# Substitutions in a minibinder against a Bacteroidota translation initiation factor

The starting design is a 92-residue minibinder that rests its β-sheet against a translation initiation factor from Bacteroidota, or possibly one domain of that protein. All structures and binding changes here are computed from predicted interfaces, and none is measured.

Target sequence: MKKKKRITIYTDEPEYNQENEAQDLSPAEQNLFVCLDKKNRGGKVVTLVQRFVGSDEEIESLCKSLKQFCGVGGSVKDQEIIIQGDQRDKISTFLTKKKYPHKVR

Starting binder sequence: SRIIKIGGITIEFVDDNVAILYYKDGDRTFYVQLRVDEEGDLTVAAKITDKERRRTIILIVRIKKKDFDYNAENVEKLLIKYLKILILLANQ

This is the structural model for those sequences.
């Protein structure tokens, strides 16, 4: 149902369209943000992984790995990963092992 | 890290090699990341997520060292430039 497109990129600094089929980011090129979210959840908490830049396939794959590592449920919504409960420590351990730069709050 | 906040825009100089811009406007979230690698080449990774339209737009641009003078002023300008590009794309 959802469609995602790679968009032609315009840059001021050459005068023509610099359309690159740029390679996806490696894990080391990400800068992820791991935080708790309690809002609109009836007192329950989730851990969010934000600022991922990549395809739906890539973020779903990361989400699957995080769910498996943490042993809990989760999903991808609006290009953010949602993991049930406060899993900040486990998520940080996994991201460090897989060489994803990140900040935890 | 150094953080600048102006008009709902957050710019963070994460370290010497990484700077980010974050901006939220209602149901739209804008993210721009600049990263320089060991060879001096720059990668711009930018994303907008629009919850209302259920749409995500991603831009990845790689810029050679010779095409960009890496310093705090130019990094800030480039982050804002790509935010403007994302806004333009989001409004289409």
């Amino acid at each position: 149902m959802k469609k995602k497109k790679r968009i032609t990129i315009y840059t001021d600094e050459p005068e023509y369209n610099q359309e690159n089929e740029a390679q996806d980011l490696s894990p080391a090129e990400q800068n992820l943000f791991v935080c708790l979210d309690k809002k609109n959840r009836g007192g329950k908490v989730v851990t969010l992984v934000q600022r991922f830049v990549g395809s739906d396939e890539e973020i779903e794959s990361l989400c699957k790995s995080l769910k498996q590592f943490c042993g809990v449920g989760g999903s991808v919504k609006d290009q953010e990963i949602i993991i049930q409960g406060d899993q900040r420590d486990k998520i940080s351990t996994f991201l460090t092992k897989k060489k994803y730069p990140h900040k935890v709050r | 890290s150094r953080i600048i906040k102006i008009g709902g825009i957050t710019i963070e100089f994460v370290d010497d090699n990484v700077a980010i811009l974050y901006y939220k406007d209602g149901d739209r979230t804008f993210y721009v990341q600049l990263r320089v690698d060991e060879e001096g080449d720059l990668t711009v990774a930018a994303k907008i997520t629009d919850k209302e339209r259920r749409r995500t737009i991603i831009l990845i641009v790689r810029i050679k060292k010779k095409d960009f003078d890496y310093n705090a002023e130019n990094v800030e300008k480039l982050l804002i430039k790509y935010l403007k590009i994302l806004i333009l794309l989001a409004n289409q």

Binder strands 4 to 6 supply most of the interface. Binder Y31, A45 and I60 cover a patch formed by target R6, L25, R51 and V53. Binder Q33, R35, K47 and R62 hydrogen-bond to the target backbone, while salt bridges join binder R62 to target E29 and binder E12 to target K103.

Each candidate is built from the best design so far, called the parent, and replaces it only when predicted to bind better.

## R35F, A46Y and R62W

The R35F/A46Y/R62W variant is predicted to associate with the target far less readily than the starting design. The model cannot place it reliably, so its contacts are unknown. In the parent, binder R35 hydrogen-bonds to the backbone of target E29 and Q30, and binder R62 to that of target Q23 and D24. Aromatic rings probably replace these flexible, charged donors poorly.

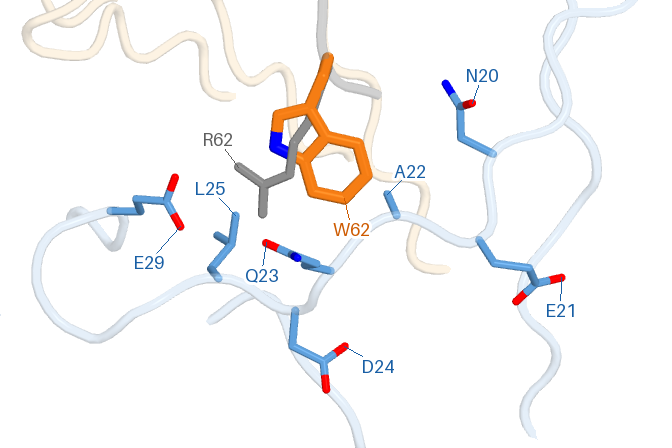
R62W overlaid on the parent's pose near target Q23, D24 and E29, with the old side chain gray, the new one orange and target residues blue. In every panel, a dashed line is a polar contact in that particular model; the text counts only contacts that most of the models share.

## R54H, R62K and L89I

Together, R54H, R62K and L89I make the binder stick less tightly in the model. Binder K62 keeps the salt bridge to target E29 but loses the backbone bonds to target Q23 and D24, and the binder repositions. Binder H54 makes no lasting contact, and I89 only grazes target I9. Charge alone may not replace arginine's broad hydrogen-bonding group.

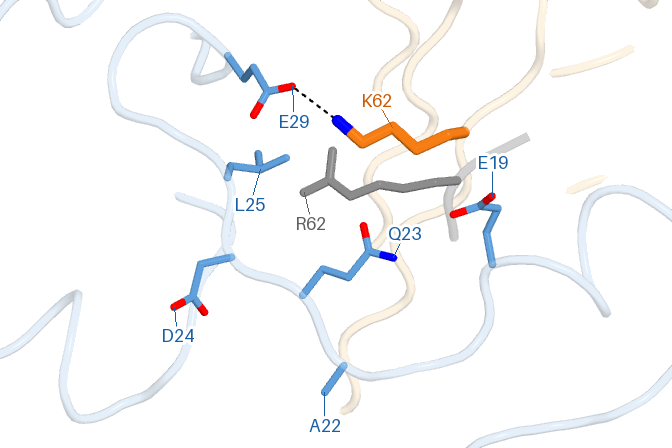
R62K beside target Q23, D24 and E29.

## Y22E and R54K

The Y22E/R54K variant is a stronger predicted binder than the parent. Neither original residue engages the target consistently. Now binder E22 on strand 3 forms a salt bridge with target R51, binder I20 settles against that same arginine, and binder K54 meets target K2. The new charge pair plausibly outweighs a lost bond from binder Q33 to target N31. Both substitutions are carried forward.

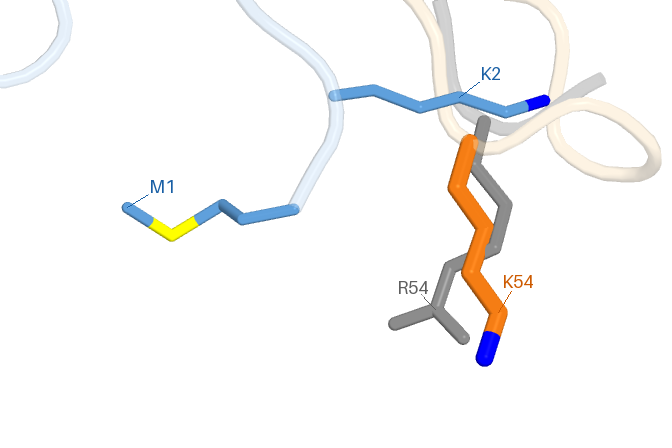
R54K beside target M1 and K2.

## T43I and K47V

With T43I and K47V, the binder is expected to associate much less readily. On strand 5, binder I43 leans on target E29 and V47 on target V53, but valine cannot make lysine's hydrogen bonds to the backbone of target F52 and Q79. Binder R62 also releases target Q23. The added nonpolar contact seems a poor exchange for these bonds.

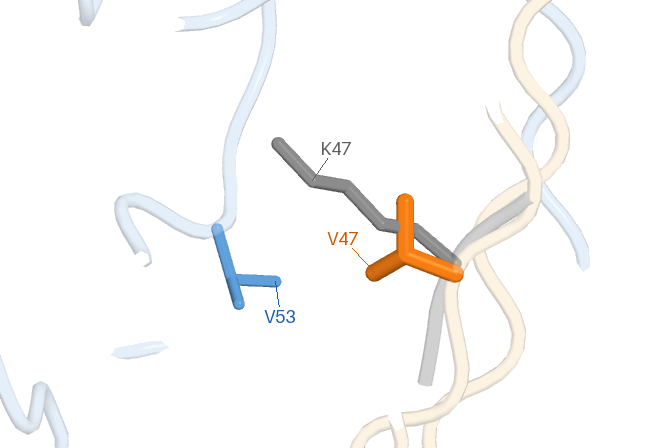
K47V beside target V53, with the parent overlaid on the new pose.

## E12Q and I60T

In the prediction, E12Q and I60T loosen the binder's hold. Neutral Q12 on binder strand 2 gives up the salt bridge to target K103. Binder T60, smaller and more polar than isoleucine, merely brushes target L25 where the parent rests firmly against it. Either loss could account for the result.

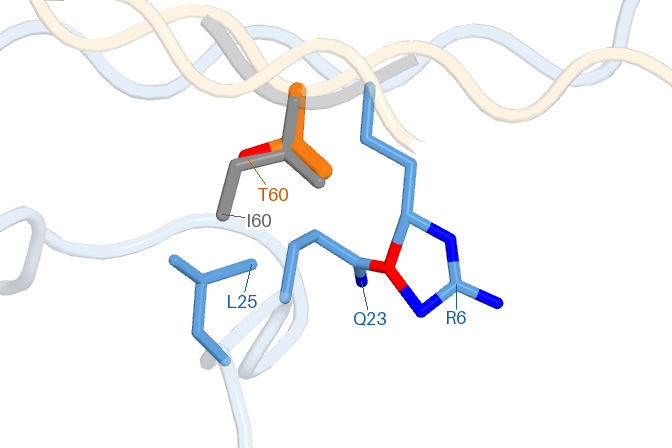
I60T near target R6, Q23 and L25, with the parent overlaid on the new pose.

## E22M, K47E and E52Q

The E22M/K47E/E52Q variant is modelled as a weaker binder than the parent. Binder M22 touches target R51 but cannot pair with its charge. Binder E47 contacts target V53 and hydrogen-bonds to target Q79, yet a carboxylate cannot donate to backbone carbonyls as lysine can. Binder position 52 stays out of the interface, leaving the other substitutions as likelier causes.

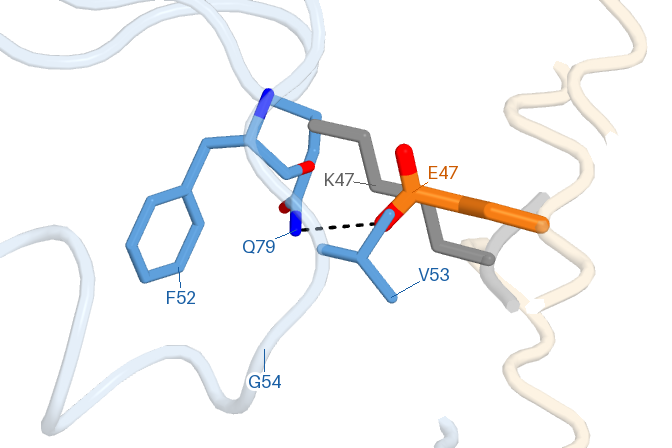
E22M's companion substitution K47E among target F52, V53, G54 and Q79.

## Y31L, I58F and I60T

Predicted association is less favorable with Y31L, I58F and I60T. Binder L31 retains target R51 but loses V53. Binder F58 spreads over target A22 and V53 to S55, without the backbone bond to target I7, and binder T60 bonds to the backbone of target E21 and Q23. The binder moves, and its R62 loses its backbone bonds, which may cost more than the new contacts return.

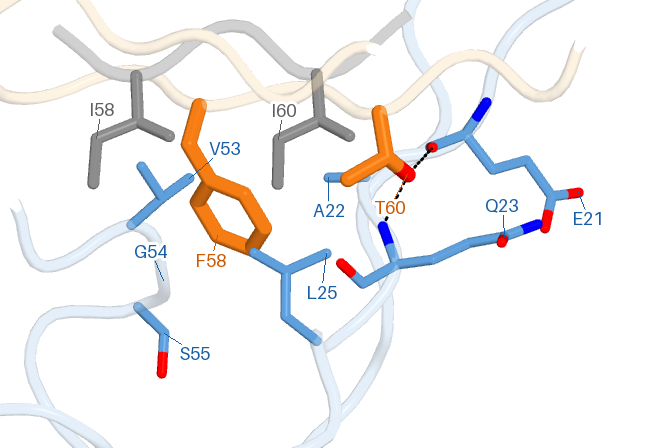
I58F and I60T near target E21, A22, Q23, L25 and V53 to S55.

## E12D, R62M and I63V

E12D, R62M and I63V are predicted to make the binder stick far less tightly. Binder D12 pairs with target R51 instead of K103, and binder position 63 trades target Y16 for T11. Binder M62 lies against target Q23 with neither the backbone bonds nor the salt bridge of arginine, probably the largest loss.

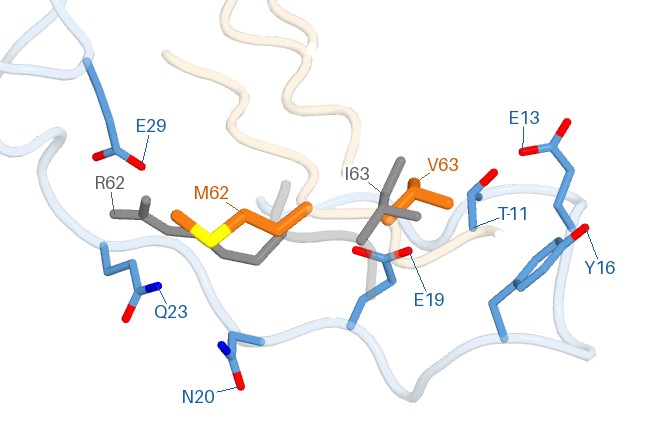
R62M and I63V near target T11, Y16, Q23 and E29.

## K54E and D67E

The K54E/D67E variant is about equal to the parent in predicted binding and is not retained. Binder position 54 touches target K2 with either charge, and loop position 67 loses only faint contact with target E15 and Y16. This tolerance suggests that Y22E contributes more than R54K to the earlier gain.

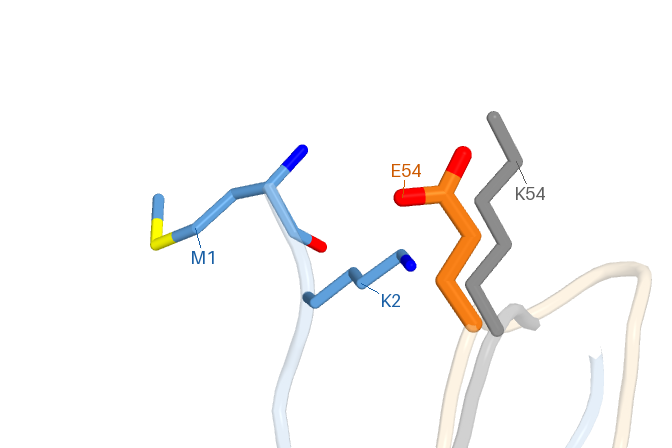
K54E beside target M1 and K2.

## E22Y and I58L

The E22Y/I58L variant is computed to associate less readily than the parent. Binder L58 preserves the backbone bond to target I7 and the contact with G54, and adds target R6. Restoring tyrosine at binder position 22, however, removes the salt bridge to target R51, and binder I20 loses that arginine too. The reversal is the likelier cause.

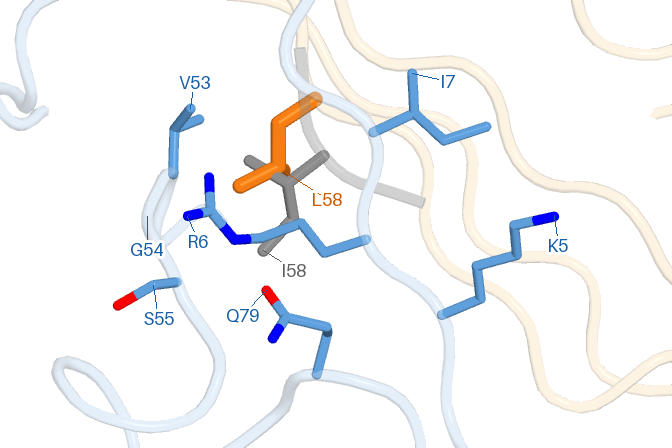
I58L among target R6, I7 and G54.

## V14I, F30Y and L78T

V14I, F30Y and L78T tighten binding in the model. Binder position 14 still only skims target N31, position 30 remains out of contact, and helix position 78 gives up target Y16. Binder I60 newly meets target D24, but the contacts do not readily explain the gain. All three substitutions enter the parent.

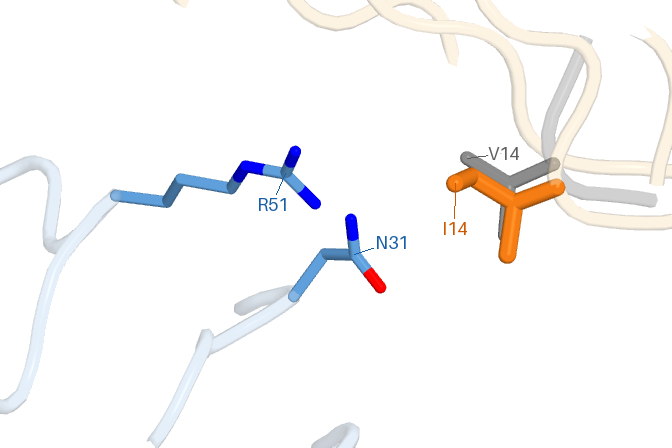
V14I near target N31 and R51.

## I20T and L89K

The I20T/L89K variant is a much weaker predicted binder than the parent. Binder T20 keeps little of isoleucine's contact with target R51. Binder K89, on the helix, reaches target I7 and I9, bringing a charge beside nonpolar side chains. Both changes may erode hydrophobic packing.

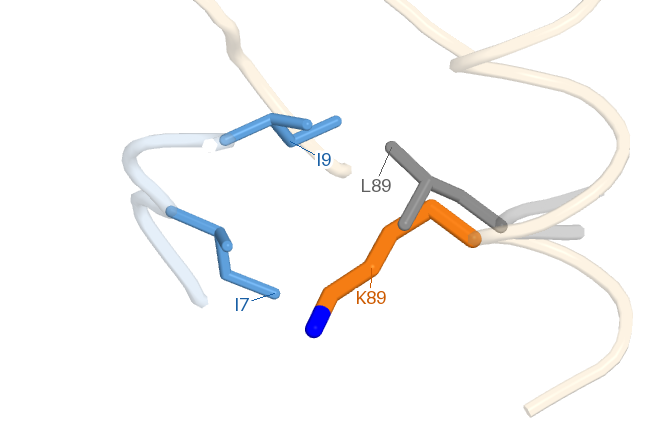
L89K beside target I7 and I9.

## R35Q and D37N

With R35Q and D37N, the binder is predicted to associate more readily. Binder Q35 exchanges arginine's bonds to the backbone of target E29 and Q30 for bonds to the target A28 backbone and to N31, while still lying against E29. Binder N37 makes no persistent contact. Binder Q33 also bonds to target N31, and strand 6 pairs with the backbone of target K5 and I7. The shorter amide may let the sheet seat better. Both substitutions are kept.

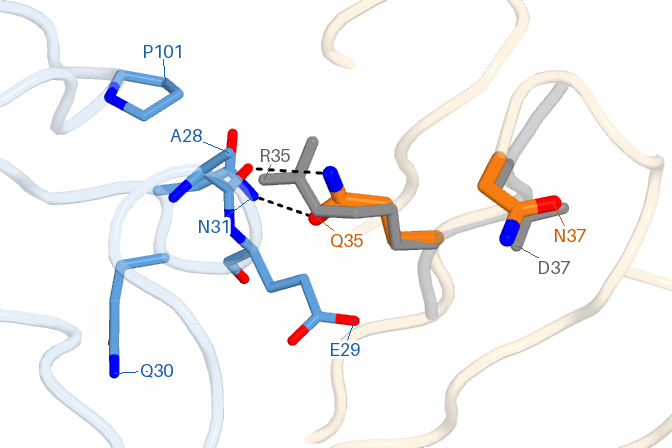
R35Q and D37N near target A28, E29, Q30 and N31.

## E22Y, Q33K and A45P

E22Y, Q33K and A45P greatly weaken the binder's predicted grip, and no dependable bound arrangement emerges. In the parent, binder E22 pairs with target R51, binder Q33 bonds to target E29 and N31, and binder A45 fits against target L25 and V53. Proline lacks a backbone NH and may also distort strand 5.

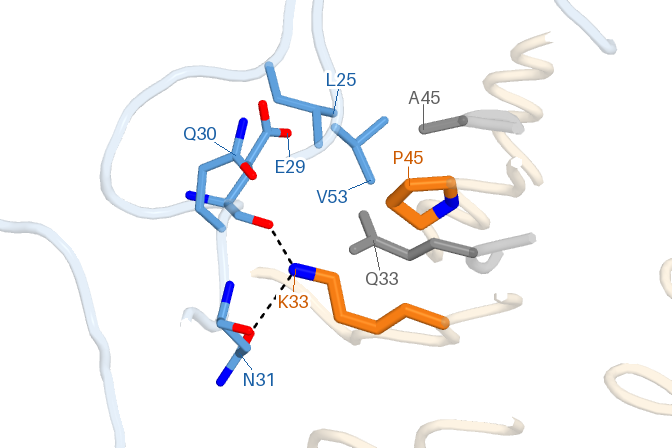
Q33K and A45P near target L25, E29, N31 and V53.

## Q35V and L88K

The Q35V/L88K variant is expected to be a weaker binder than the parent. Valine at binder position 35 cannot maintain the hydrogen bonds to target A28 and N31. The binder resettles, with new bonds from its T43 and K47 to target E29 and Q79 that apparently do not compensate. Binder position 88 stays clear of the target, which points to the lost amide.

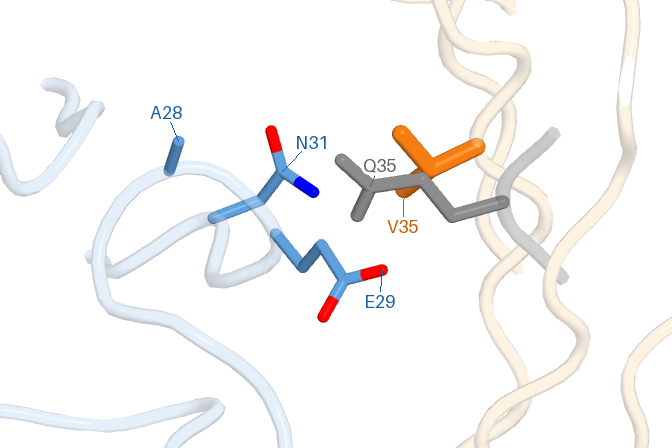
Q35V beside target A28, E29 and N31.

## T56Q and R62L

Modelled association is far less favorable with T56Q and R62L. Binder Q56 bonds to the backbone of target G54, but the strand pairing with target K5 and I7 is lost. Binder L62 abandons target Q23, D24 and E29, and the binder is displaced. Losing polar anchors at both ends of strand 6 plausibly explains the size of the drop.

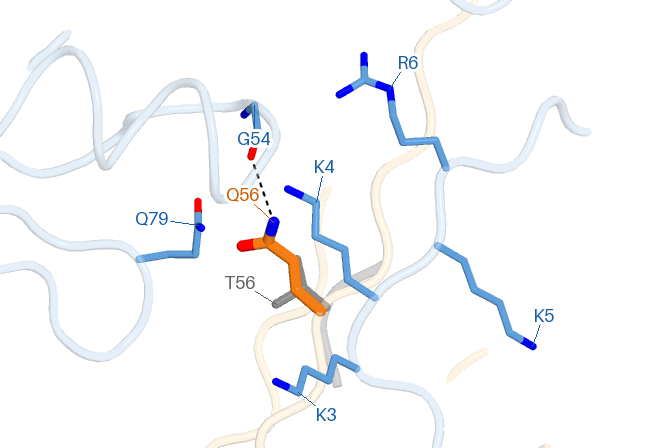
T56Q among target K5, R6, G54 and Q79.

## T43W, K51R and K54F

T43W, K51R and K54F leave the binder sticking much less tightly in the prediction. Binder R51 gains a salt bridge to target D78, whereas binder W43 and F54 make only glancing contacts. Binder R62 loses target D24 and E29, and binder I58 its backbone bond to target I7. The bulky tryptophan near target E29 may be disturbing the arginine.

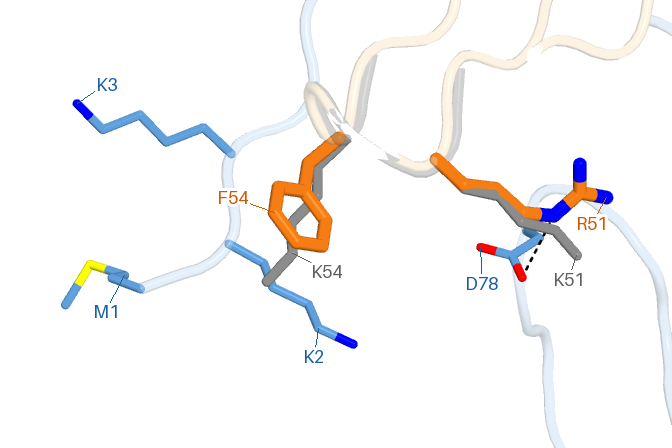
K54F and K51R near target M1, K2, K3 and D78.

## Y82F and L88K

The Y82F/L88K variant is essentially no different from the parent in predicted binding and is set aside. On the binder helix, F82 loses a marginal contact with target E13, and K88 remains outside the interface. This supports Q35V as the cause of the decline in the other L88K candidate.

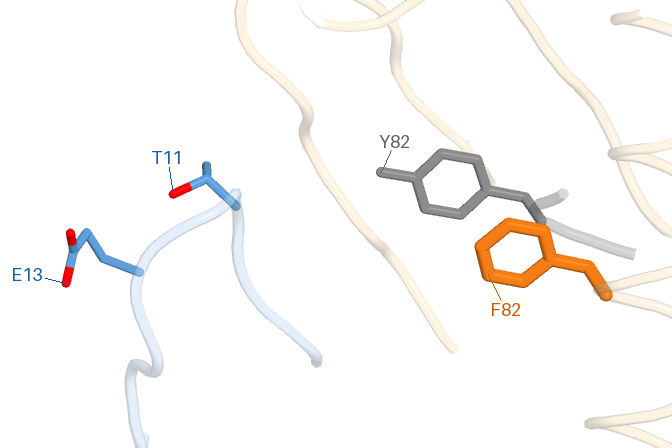
Y82F near target T11 and E13.

## T43S and I60Y

The T43S/I60Y variant is predicted to associate far less readily than the parent. Binder S43 has only slight contact with target E29, and binder Y60 still rests on target L25. However, binder A45 loses target V53 and binder R62 loses target D24. The larger ring may crowd this site, although the modest contact changes explain the large drop only partly.

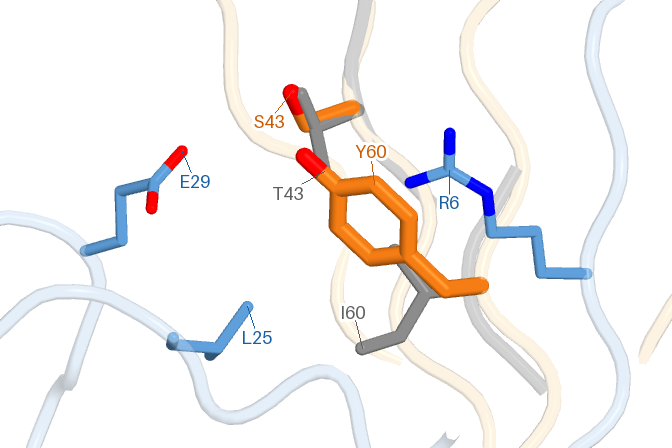
I60Y and T43S near target R6, L25 and E29, with the parent overlaid on the new pose.

## The resulting design

The best design is the R35Q/D37N candidate, which also carries V14I, Y22E, F30Y, R54K and L78T. It is predicted to bind far better than the starting design, with a confidently modelled interface.

Final binder sequence: SRIIKIGGITIEFIDDNVAILEYKDGDRTYYVQLQVNEEGDLTVAAKITDKERKRTIILIVRIKKKDFDYNAENVEKTLIKYLKILILLANQ

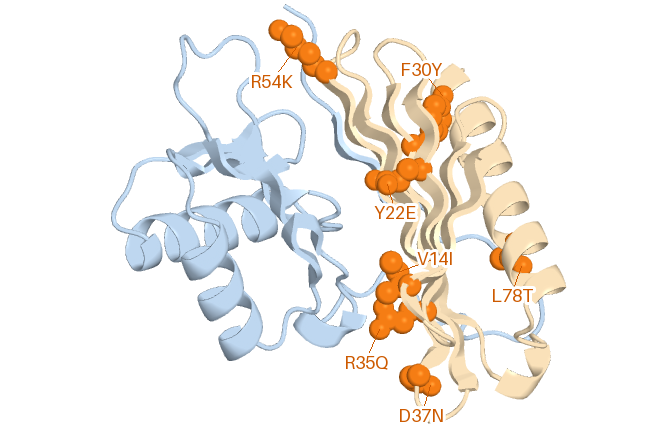
The final complex, with the target pale blue, the binder pale orange and the side chains that differ from the start as orange spheres.

## What the predictions favor

Because substitutions come in groups, individual preferences are inferences. The predictions favor arginine at binder position 62, bonding to the backbone of target Q23 and D24 and pairing with E29. Every candidate that replaces it fares worse. They also favor glutamines at binder positions 33 and 35 for target A28, E29 and N31, lysine at 47 for the target F52 backbone, and glutamates at 12 and 22 for target K103 and R51.

The preferred nonpolar surface consists of binder I20 and Y31 against target R51, with Y31 also reaching V53, and compact A45 and I60 against target L25. Binder T56 and I58 pair strand 6 with the backbone of target K5, I7 and I9, while binder L89 covers target I9.

The predictions disfavor exchanging hydrogen-bond donors for hydrophobic groups, placing aromatic rings at binder positions 58 or 60, and making positions 20, 60 or 89 polar. Every candidate altering binder T43 also fares much worse, despite that residue's light contact. Peripheral binder positions 54, 67, 82 and 88 appear more tolerant.